User: The target is the bacterial motility quorum-sensing regulator MqsR: MTEKRKPTYDIDAVKAVFSTVEKLNVTGSALRGAASLGFGRNEIVATIQTIERRHFYKSMTSFADHRVWQDVYHVPSEQGALYVKFTADAVTEFLLLSFKEKGDD

The starting antibody Fv, numbered sequentially along each chain, is: VH: EVKLQESGGGLVQPGGSMKLSCVASGFTFSDFDMSWVRQSPEKGLEWVAEIQLGGKNPATHYAESVKGKFIISRDDSKSRLYLQMNSLRAEDTGIYYCVLEFFNGGFFDYWGQGTSVTVSS VL: DIQLTQSPAFMAASPGEKVTITCSVSSSVKYNSIHWYQQKSETSPKPWIYGTSKLVSGVPVRFSGSGSGTSYSLTISSMEAEDAATYYCQQGFDGLPTFGGGTKLEIK

Advisor: All the structures and binding outcomes here come from prediction rather than measurement.

User: VH L53 in CDR-H2 rests against the target's Y83 and K100, and VH G54 grazes its E101 and G103. Does VH L53F+G54L improve predicted affinity?

Advisor: No, predicted affinity drops sharply. The variant has no reliable pose, so its contacts are unknown. Both edits add bulk, which may crowd this turn against the target. The starting design remains the current lead.

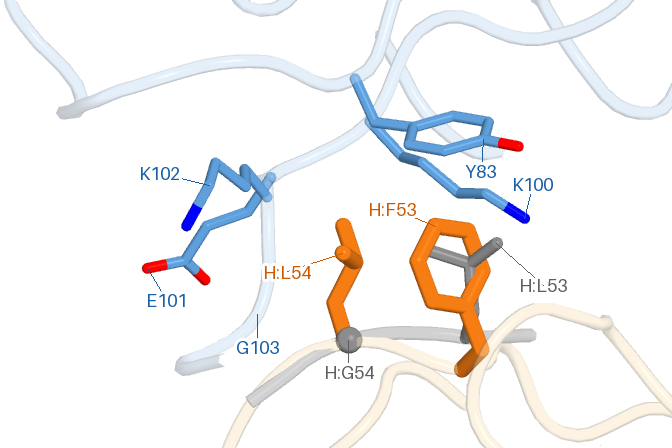
VH L53F+G54L near the target's Y83, K100 and E101, with old side chains gray, new ones orange and target residues blue. The close-ups each come from a single predicted structure, whose polar contacts are dashed; only those that persist from model to model count as bonds in the text.

User: Is binding lost with VH L53Q+F107V? VH L53 lies against the target's Y83 and K100, while VH F107 in CDR-H3 just brushes its A64.

Advisor: Yes, predicted binding declines steeply, with no dependable placement. Glutamine puts a polar group in a packing spot, and valine may support the loop less well, but either could be responsible.

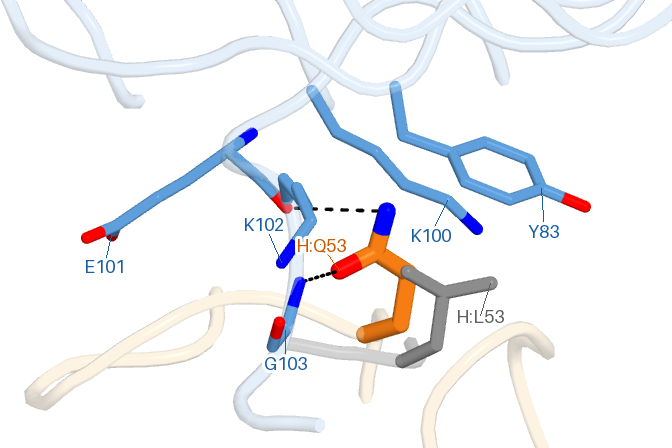
VH L53Q beside the target's Y83 and K100.

User: In CDR-H3, VH L100 has no lasting target contact. VH N104 hydrogen-bonds to the target's K85 and, through backbone, S29, and touches its L97. Should VH L100E+N104Y keep, gain or lose binding?

Advisor: It is likely to lose binding, and its pose is uncertain. Tyrosine may be too large for the asparagine's polar niche, or a charge at the loop's base may unsettle it.

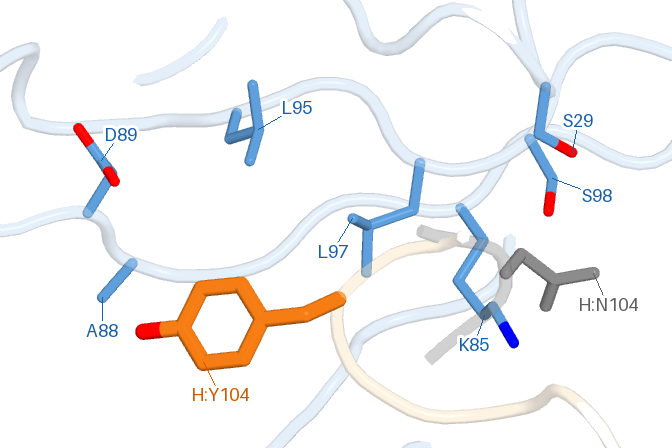
VH N104Y laid onto the earlier design's pose, near the target's S29, K85 and L97.

User: VH Q52 hydrogen-bonds to the backbone of the target's S29 and touches its K100, while VH L53 meets its Y83 and K100. Does VH Q52F+L53A improve affinity?

Advisor: Yes, predicted affinity improves, and this becomes the current lead. VH F52 lies against the target's R32, G33 and K100, while VH A53 only skims K100 and E101. The ring plausibly suits the exposed helix surface at glycine and the aliphatic stems of the basic residues. Alanine may leave it room, though neither edit is tested alone.

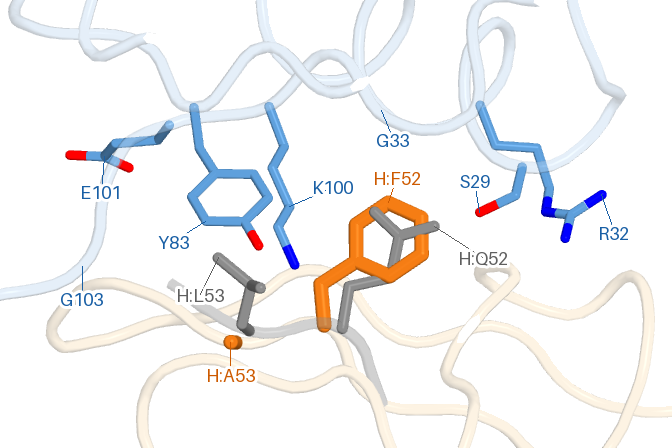
VH Q52F+L53A with the target's S29, R32, G33 and K100.

User: VH D31 in CDR-H1 forms a salt bridge with the target's K58, and VH F52 covers its R32, G33 and K100. Is binding lost with VH D31Y+F52L?

Advisor: Yes, modelled binding falls a long way, and no trustworthy pose emerges. The pair removes both a charge partner and a flat ring, and their effects cannot be separated.

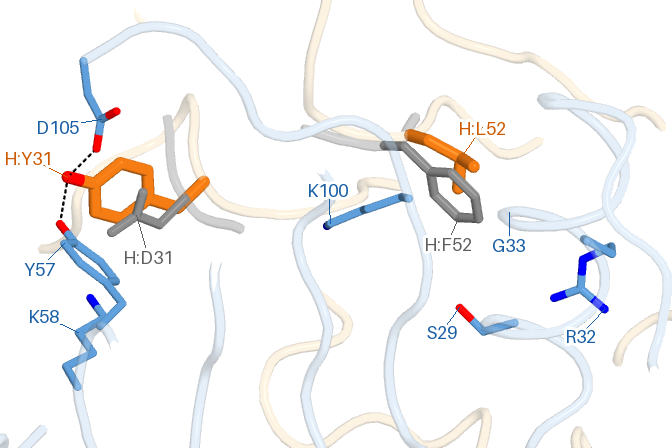
VH D31Y+F52L near the target's K58, R32, G33 and K100.

User: In the current lead, VH L100 touches the target's F63, and VH F103 its L97. What is expected of VH L100F+F103Y?

Advisor: It is likely to lose binding. VH F100 meets the target's M1, while VH Y103 leans on its S62 and hydrogen-bonds to S62 and the D65 backbone. However, VH N104 loses its bond to the target's S29, and VH D109 leaves its F63. The new bonds apparently do not repay the rearrangement of CDR-H3.

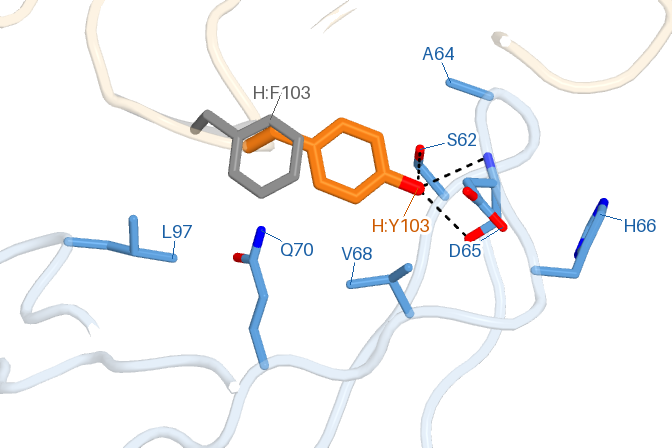
VH F103Y among the target's S62, D65 and L97.

User: VH F52 sits on the target's R32, G33 and K100, and VL Y31 in CDR-L1 on its N25, T92 and L95. Does VH F52S + VL Y31E improve affinity?

Advisor: No, predicted affinity drops heavily, leaving no credible pose. Losing both rings probably strips away packing surface, and the glutamate may also be repelled by the target's nearby D89.

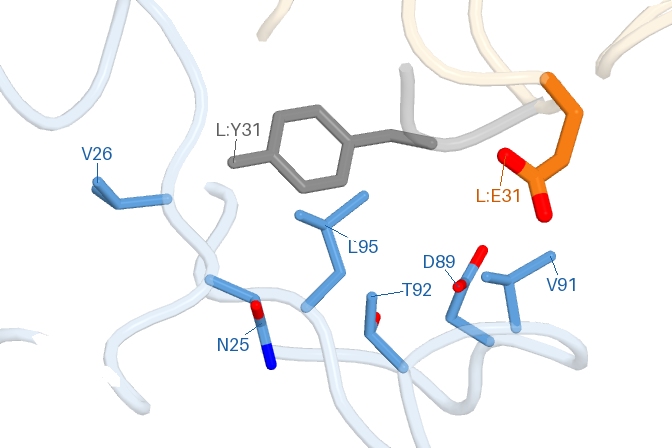
VL Y31E laid onto the earlier design's pose, near the target's N25, D89, T92 and L95.

User: VH N104 bonds to the target's S29 and K85 and touches its L97, while VL L96 in CDR-L3 rests on its R32. Is binding lost with VH N104Y + VL L96Q?

Advisor: Yes, computed binding declines greatly. VH Y104 instead hydrogen-bonds to the target's D89 and touches its L95, while VL Q96 hardly reaches R32. VH F103 trades the target's L97 for V68, VH F102 leaves its Q70, and VL F93 loses a backbone bond to its G28. Both designs containing VH N104Y fare worse, suggesting that the ring fits poorly, although each has another edit.

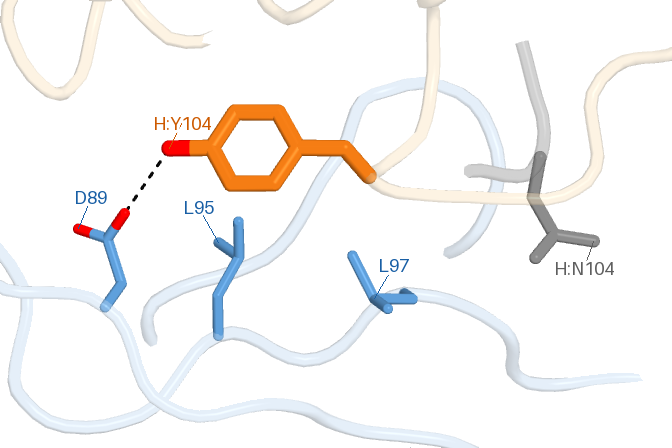
VH N104Y near the target's D89, L95 and L97, with the old binder laid onto the new pose.

User: VH D33 in CDR-H1 pairs with the target's K100, and VH F103 touches its L97. Should VH D33R+F103M keep, gain or lose binding?

Advisor: It is likely to lose a great deal, and the pose is unresolved. Arginine facing lysine would turn attraction into repulsion, although replacing the ring with a flexible methionine could also contribute.

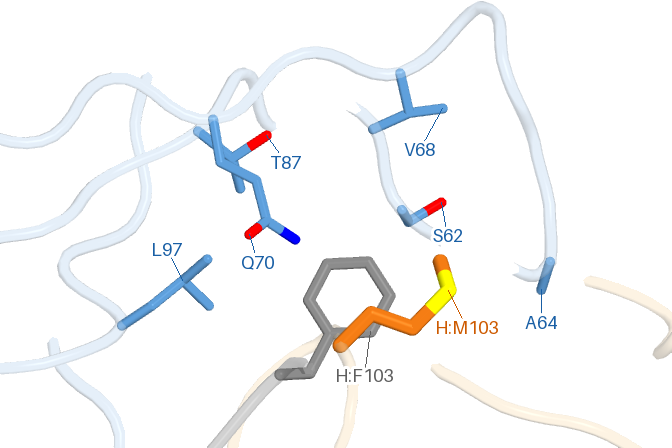
VH F103M near the target's V68, Q70 and L97.

User: VL L55 in CDR-L2 grazes the target's A64, and the backbone of VL G95 in CDR-L3 hydrogen-bonds to its R32. Does VL L55M+G95A improve affinity?

Advisor: No, predicted affinity drops. VL M55 only brushes the target's A64, D65 and R67. VL A95 loses the R32 bond, and VH D109 leaves the target's F63. Glycine may allow a backbone shape that alanine makes harder to adopt.

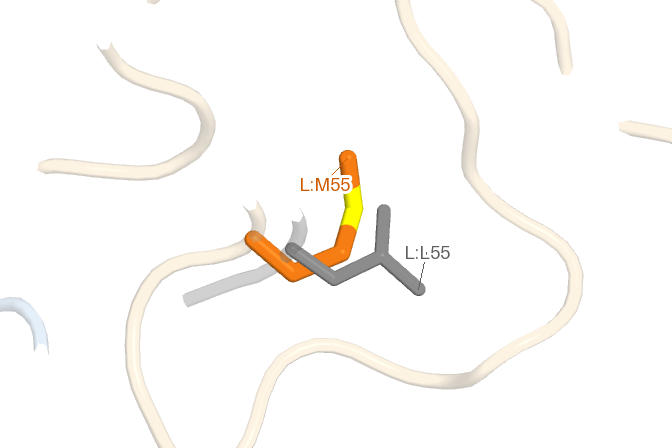
VL L55M, with no target residue close enough to be drawn.

User: VH G105 in CDR-H3 has no consistent target contact. VL F93 in CDR-L3 touches the target's T27 and L95 and bonds backbone to backbone with its G28. Is binding lost with VH G105P + VL F93L?

Advisor: No, a large gain is predicted, making this the current lead. VH P105 settles on the target's L97, and VL L93 keeps T27 and G28 while releasing L95. The pose shifts: VH H61 gains a hydrogen bond to the target's S36, and VH F103 reaches its M1 and T61. Meanwhile VH D31 parts from the target's K58, VH F32 from its M60, and VH F52 from its R32. Proline may stiffen the loop while the smaller leucine permits a better seating, but the credit cannot be divided.

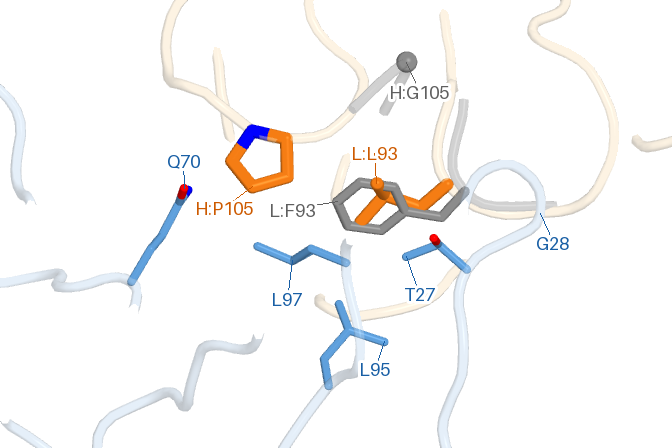
VH G105P and VL F93L with the target's T27, G28, L95 and L97.

User: VL Y31 now lies against the target's T87, D89 and L95, hydrogen-bonding to the backbone of D89 and E93. VL L93 meets its T27 and G28. What is expected of VL Y31R+L93F?

Advisor: It is likely to lose binding. VL R31 forms a salt bridge with the target's D89 but gives up the other contacts. VL F93 regains the target's L95, while VL K30 loses its V26 and L95. The charge pair may be a poor substitute for broad ring packing, or phenylalanine may displace CDR-L1.

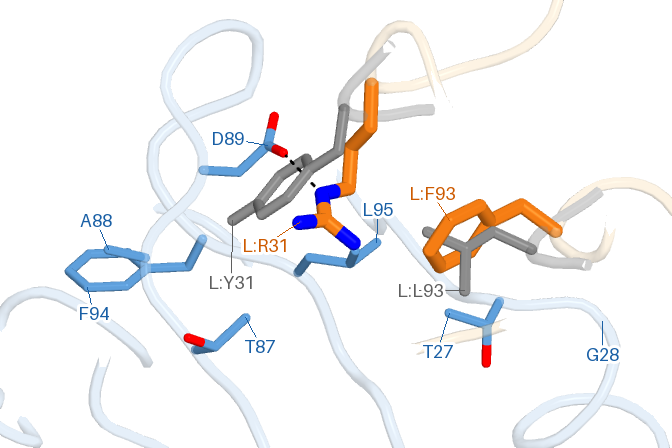
VL Y31R+L93F near the target's T27, T87, D89 and L95.

User: VL K30 touches the target's V26 and L95, and VL G95 makes its backbone bond to the target's R32. Does VL K30T+G95A improve affinity?

Advisor: No, predicted affinity plunges, and the binder cannot be placed with confidence. Threonine lacks lysine's reach, and VL G95A may again disturb the R32 bond.

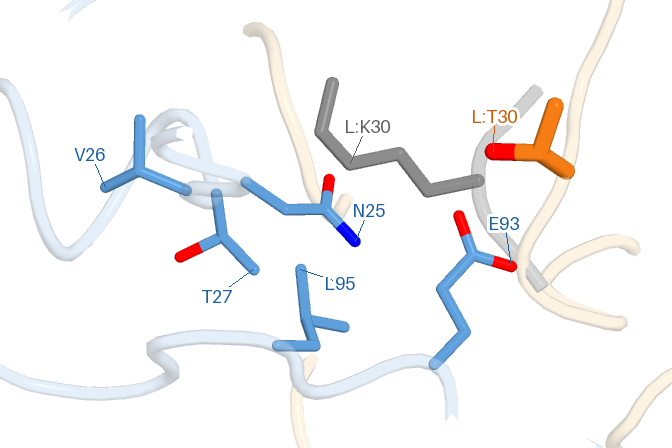
VL K30T laid onto the earlier design's pose, near the target's V26 and L95.

User: VH N104 has no stable target contact in the current lead, and VL L93 holds the target's T27 and G28. Is binding lost with VH N104D + VL L93F?

Advisor: Yes, modelled binding declines sharply. VH D104 makes no stable contact either. VL F93 adds the target's L95, but VL K30 again loses its V26 and L95, and VL Y31 leaves its D89. This repetition suggests that the phenylalanine competes with CDR-L1 for space. The contacts do not reveal what the aspartate contributes.

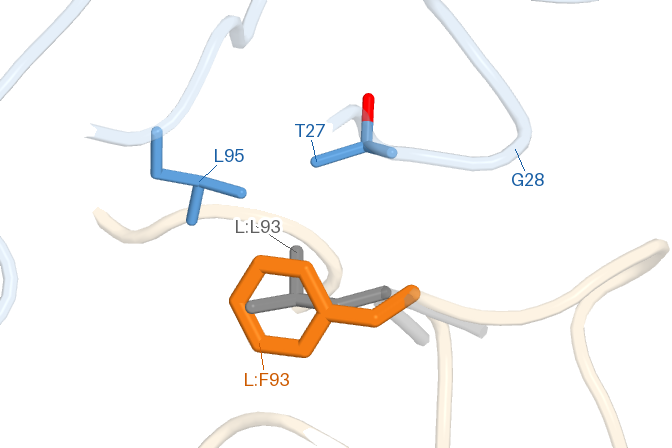
VL L93F beside the target's T27, G28 and L95.

User: The framework residue VL Y50 now lacks a persistent target contact, while VL L96 rests on the target's R32. Should VL Y50F+L96I keep, gain or lose binding?

Advisor: It is likely to keep it, and the current lead stands. VL F50 also makes no persistent contact, and VL I96 touches R32 more lightly. Both edits largely preserve size and hydrophobic character, which may explain the tolerance.

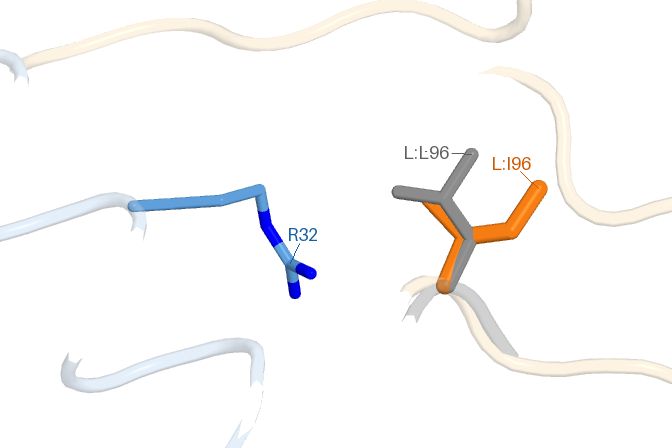
VL L96I next to the target's R32.

User: VH F102 in CDR-H3 touches the target's M1, and VL L93 its T27 and G28. Does VH F102E + VL L93I improve affinity?

Advisor: Yes, predicted affinity improves, giving a new current lead. VH E102 only grazes the target's M1, and VL I93 keeps both T27 and the G28 backbone bond. VL K30 moves from the target's V26 and L95 to its N25. These contacts do not clearly explain the gain.

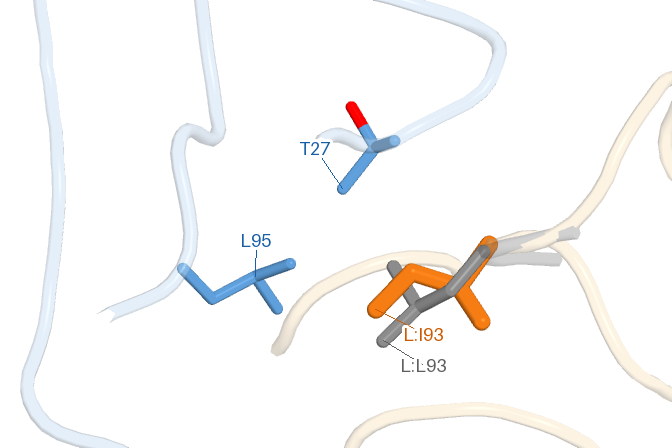
VL L93I beside the target's T27 and L95.

User: VH D33 forms a salt bridge with the target's K100, and VL Y31 covers its T87, D89 and L95. Is binding lost with VH D33E + VL Y31M?

Advisor: Yes, predicted binding falls steeply. VH E33 loses the salt bridge and merely brushes the target's S29. VL M31 keeps the target's T87 and L95 but loses D89. The bridge seems to depend on length as well as charge, and methionine may cover less surface than the ring.

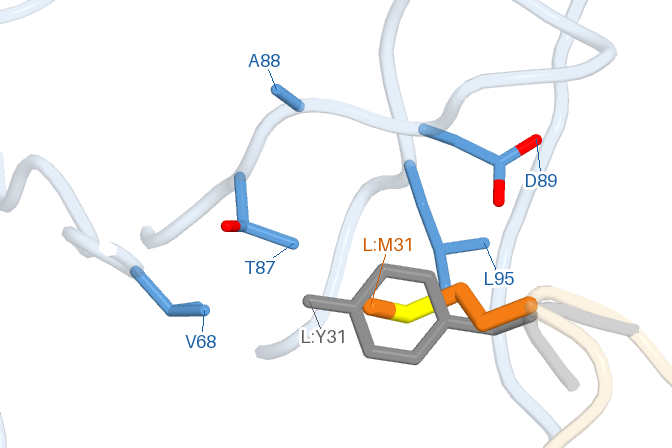
VL Y31M near the target's T87, D89 and L95.

User: Which design is best overall, and what does this target want from a binder?

Advisor: The best carries VH Q52F+L53A+F102E+G105P and VL F93I. It has a confidently modelled interface and is predicted to bind far better than the start: VH: EVKLQESGGGLVQPGGSMKLSCVASGFTFSDFDMSWVRQSPEKGLEWVAEIFAGGKNPATHYAESVKGKFIISRDDSKSRLYLQMNSLRAEDTGIYYCVLEEFNPGFFDYWGQGTSVTVSS VL: DIQLTQSPAFMAASPGEKVTITCSVSSSVKYNSIHWYQQKSETSPKPWIYGTSKLVSGVPVRFSGSGSGTSYSLTISSMEAEDAATYYCQQGIDGLPTFGGGTKLEIK

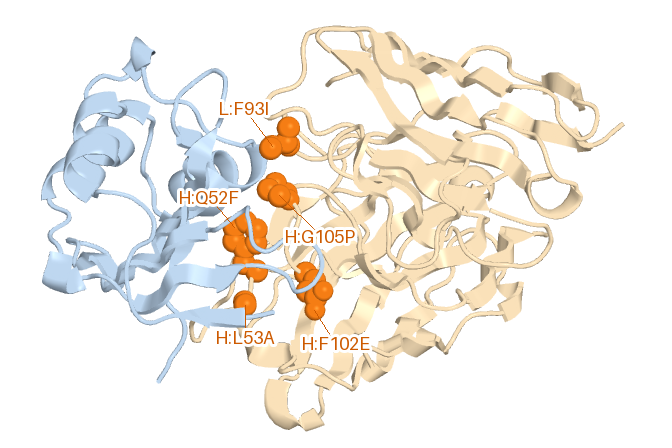
The final complex, with the target pale blue, the binder pale orange and side chains that differ from the start as orange spheres.

The predictions favor complementary charges: VH D33 at the target's K100, VH E50 at its R32, and VL K54 at its D65. The target's R32 also engages VH H61, VL L96 and the backbone of VL G95, where glycine appears preferred.

They favor rings on the broad surfaces: VH F52 over the target's G33 and K100, VH F103 across its M1, M60 to S62, V68 and Q70, and VL Y31 on its T87, D89 and L95. Smaller residues suit the neighboring spots: alanine at VH 53, proline at VH 105 against the target's L97, and isoleucine or leucine at VL 93, beside its T27 and backbone-bonded to its G28.

They disfavor lengthening or reversing the charge of VH D33, replacing those rings, adding bulk at VH 53, 54 or 104, and restoring phenylalanine at VL 93. Because every design pairs its edits, each single-position preference remains an inference.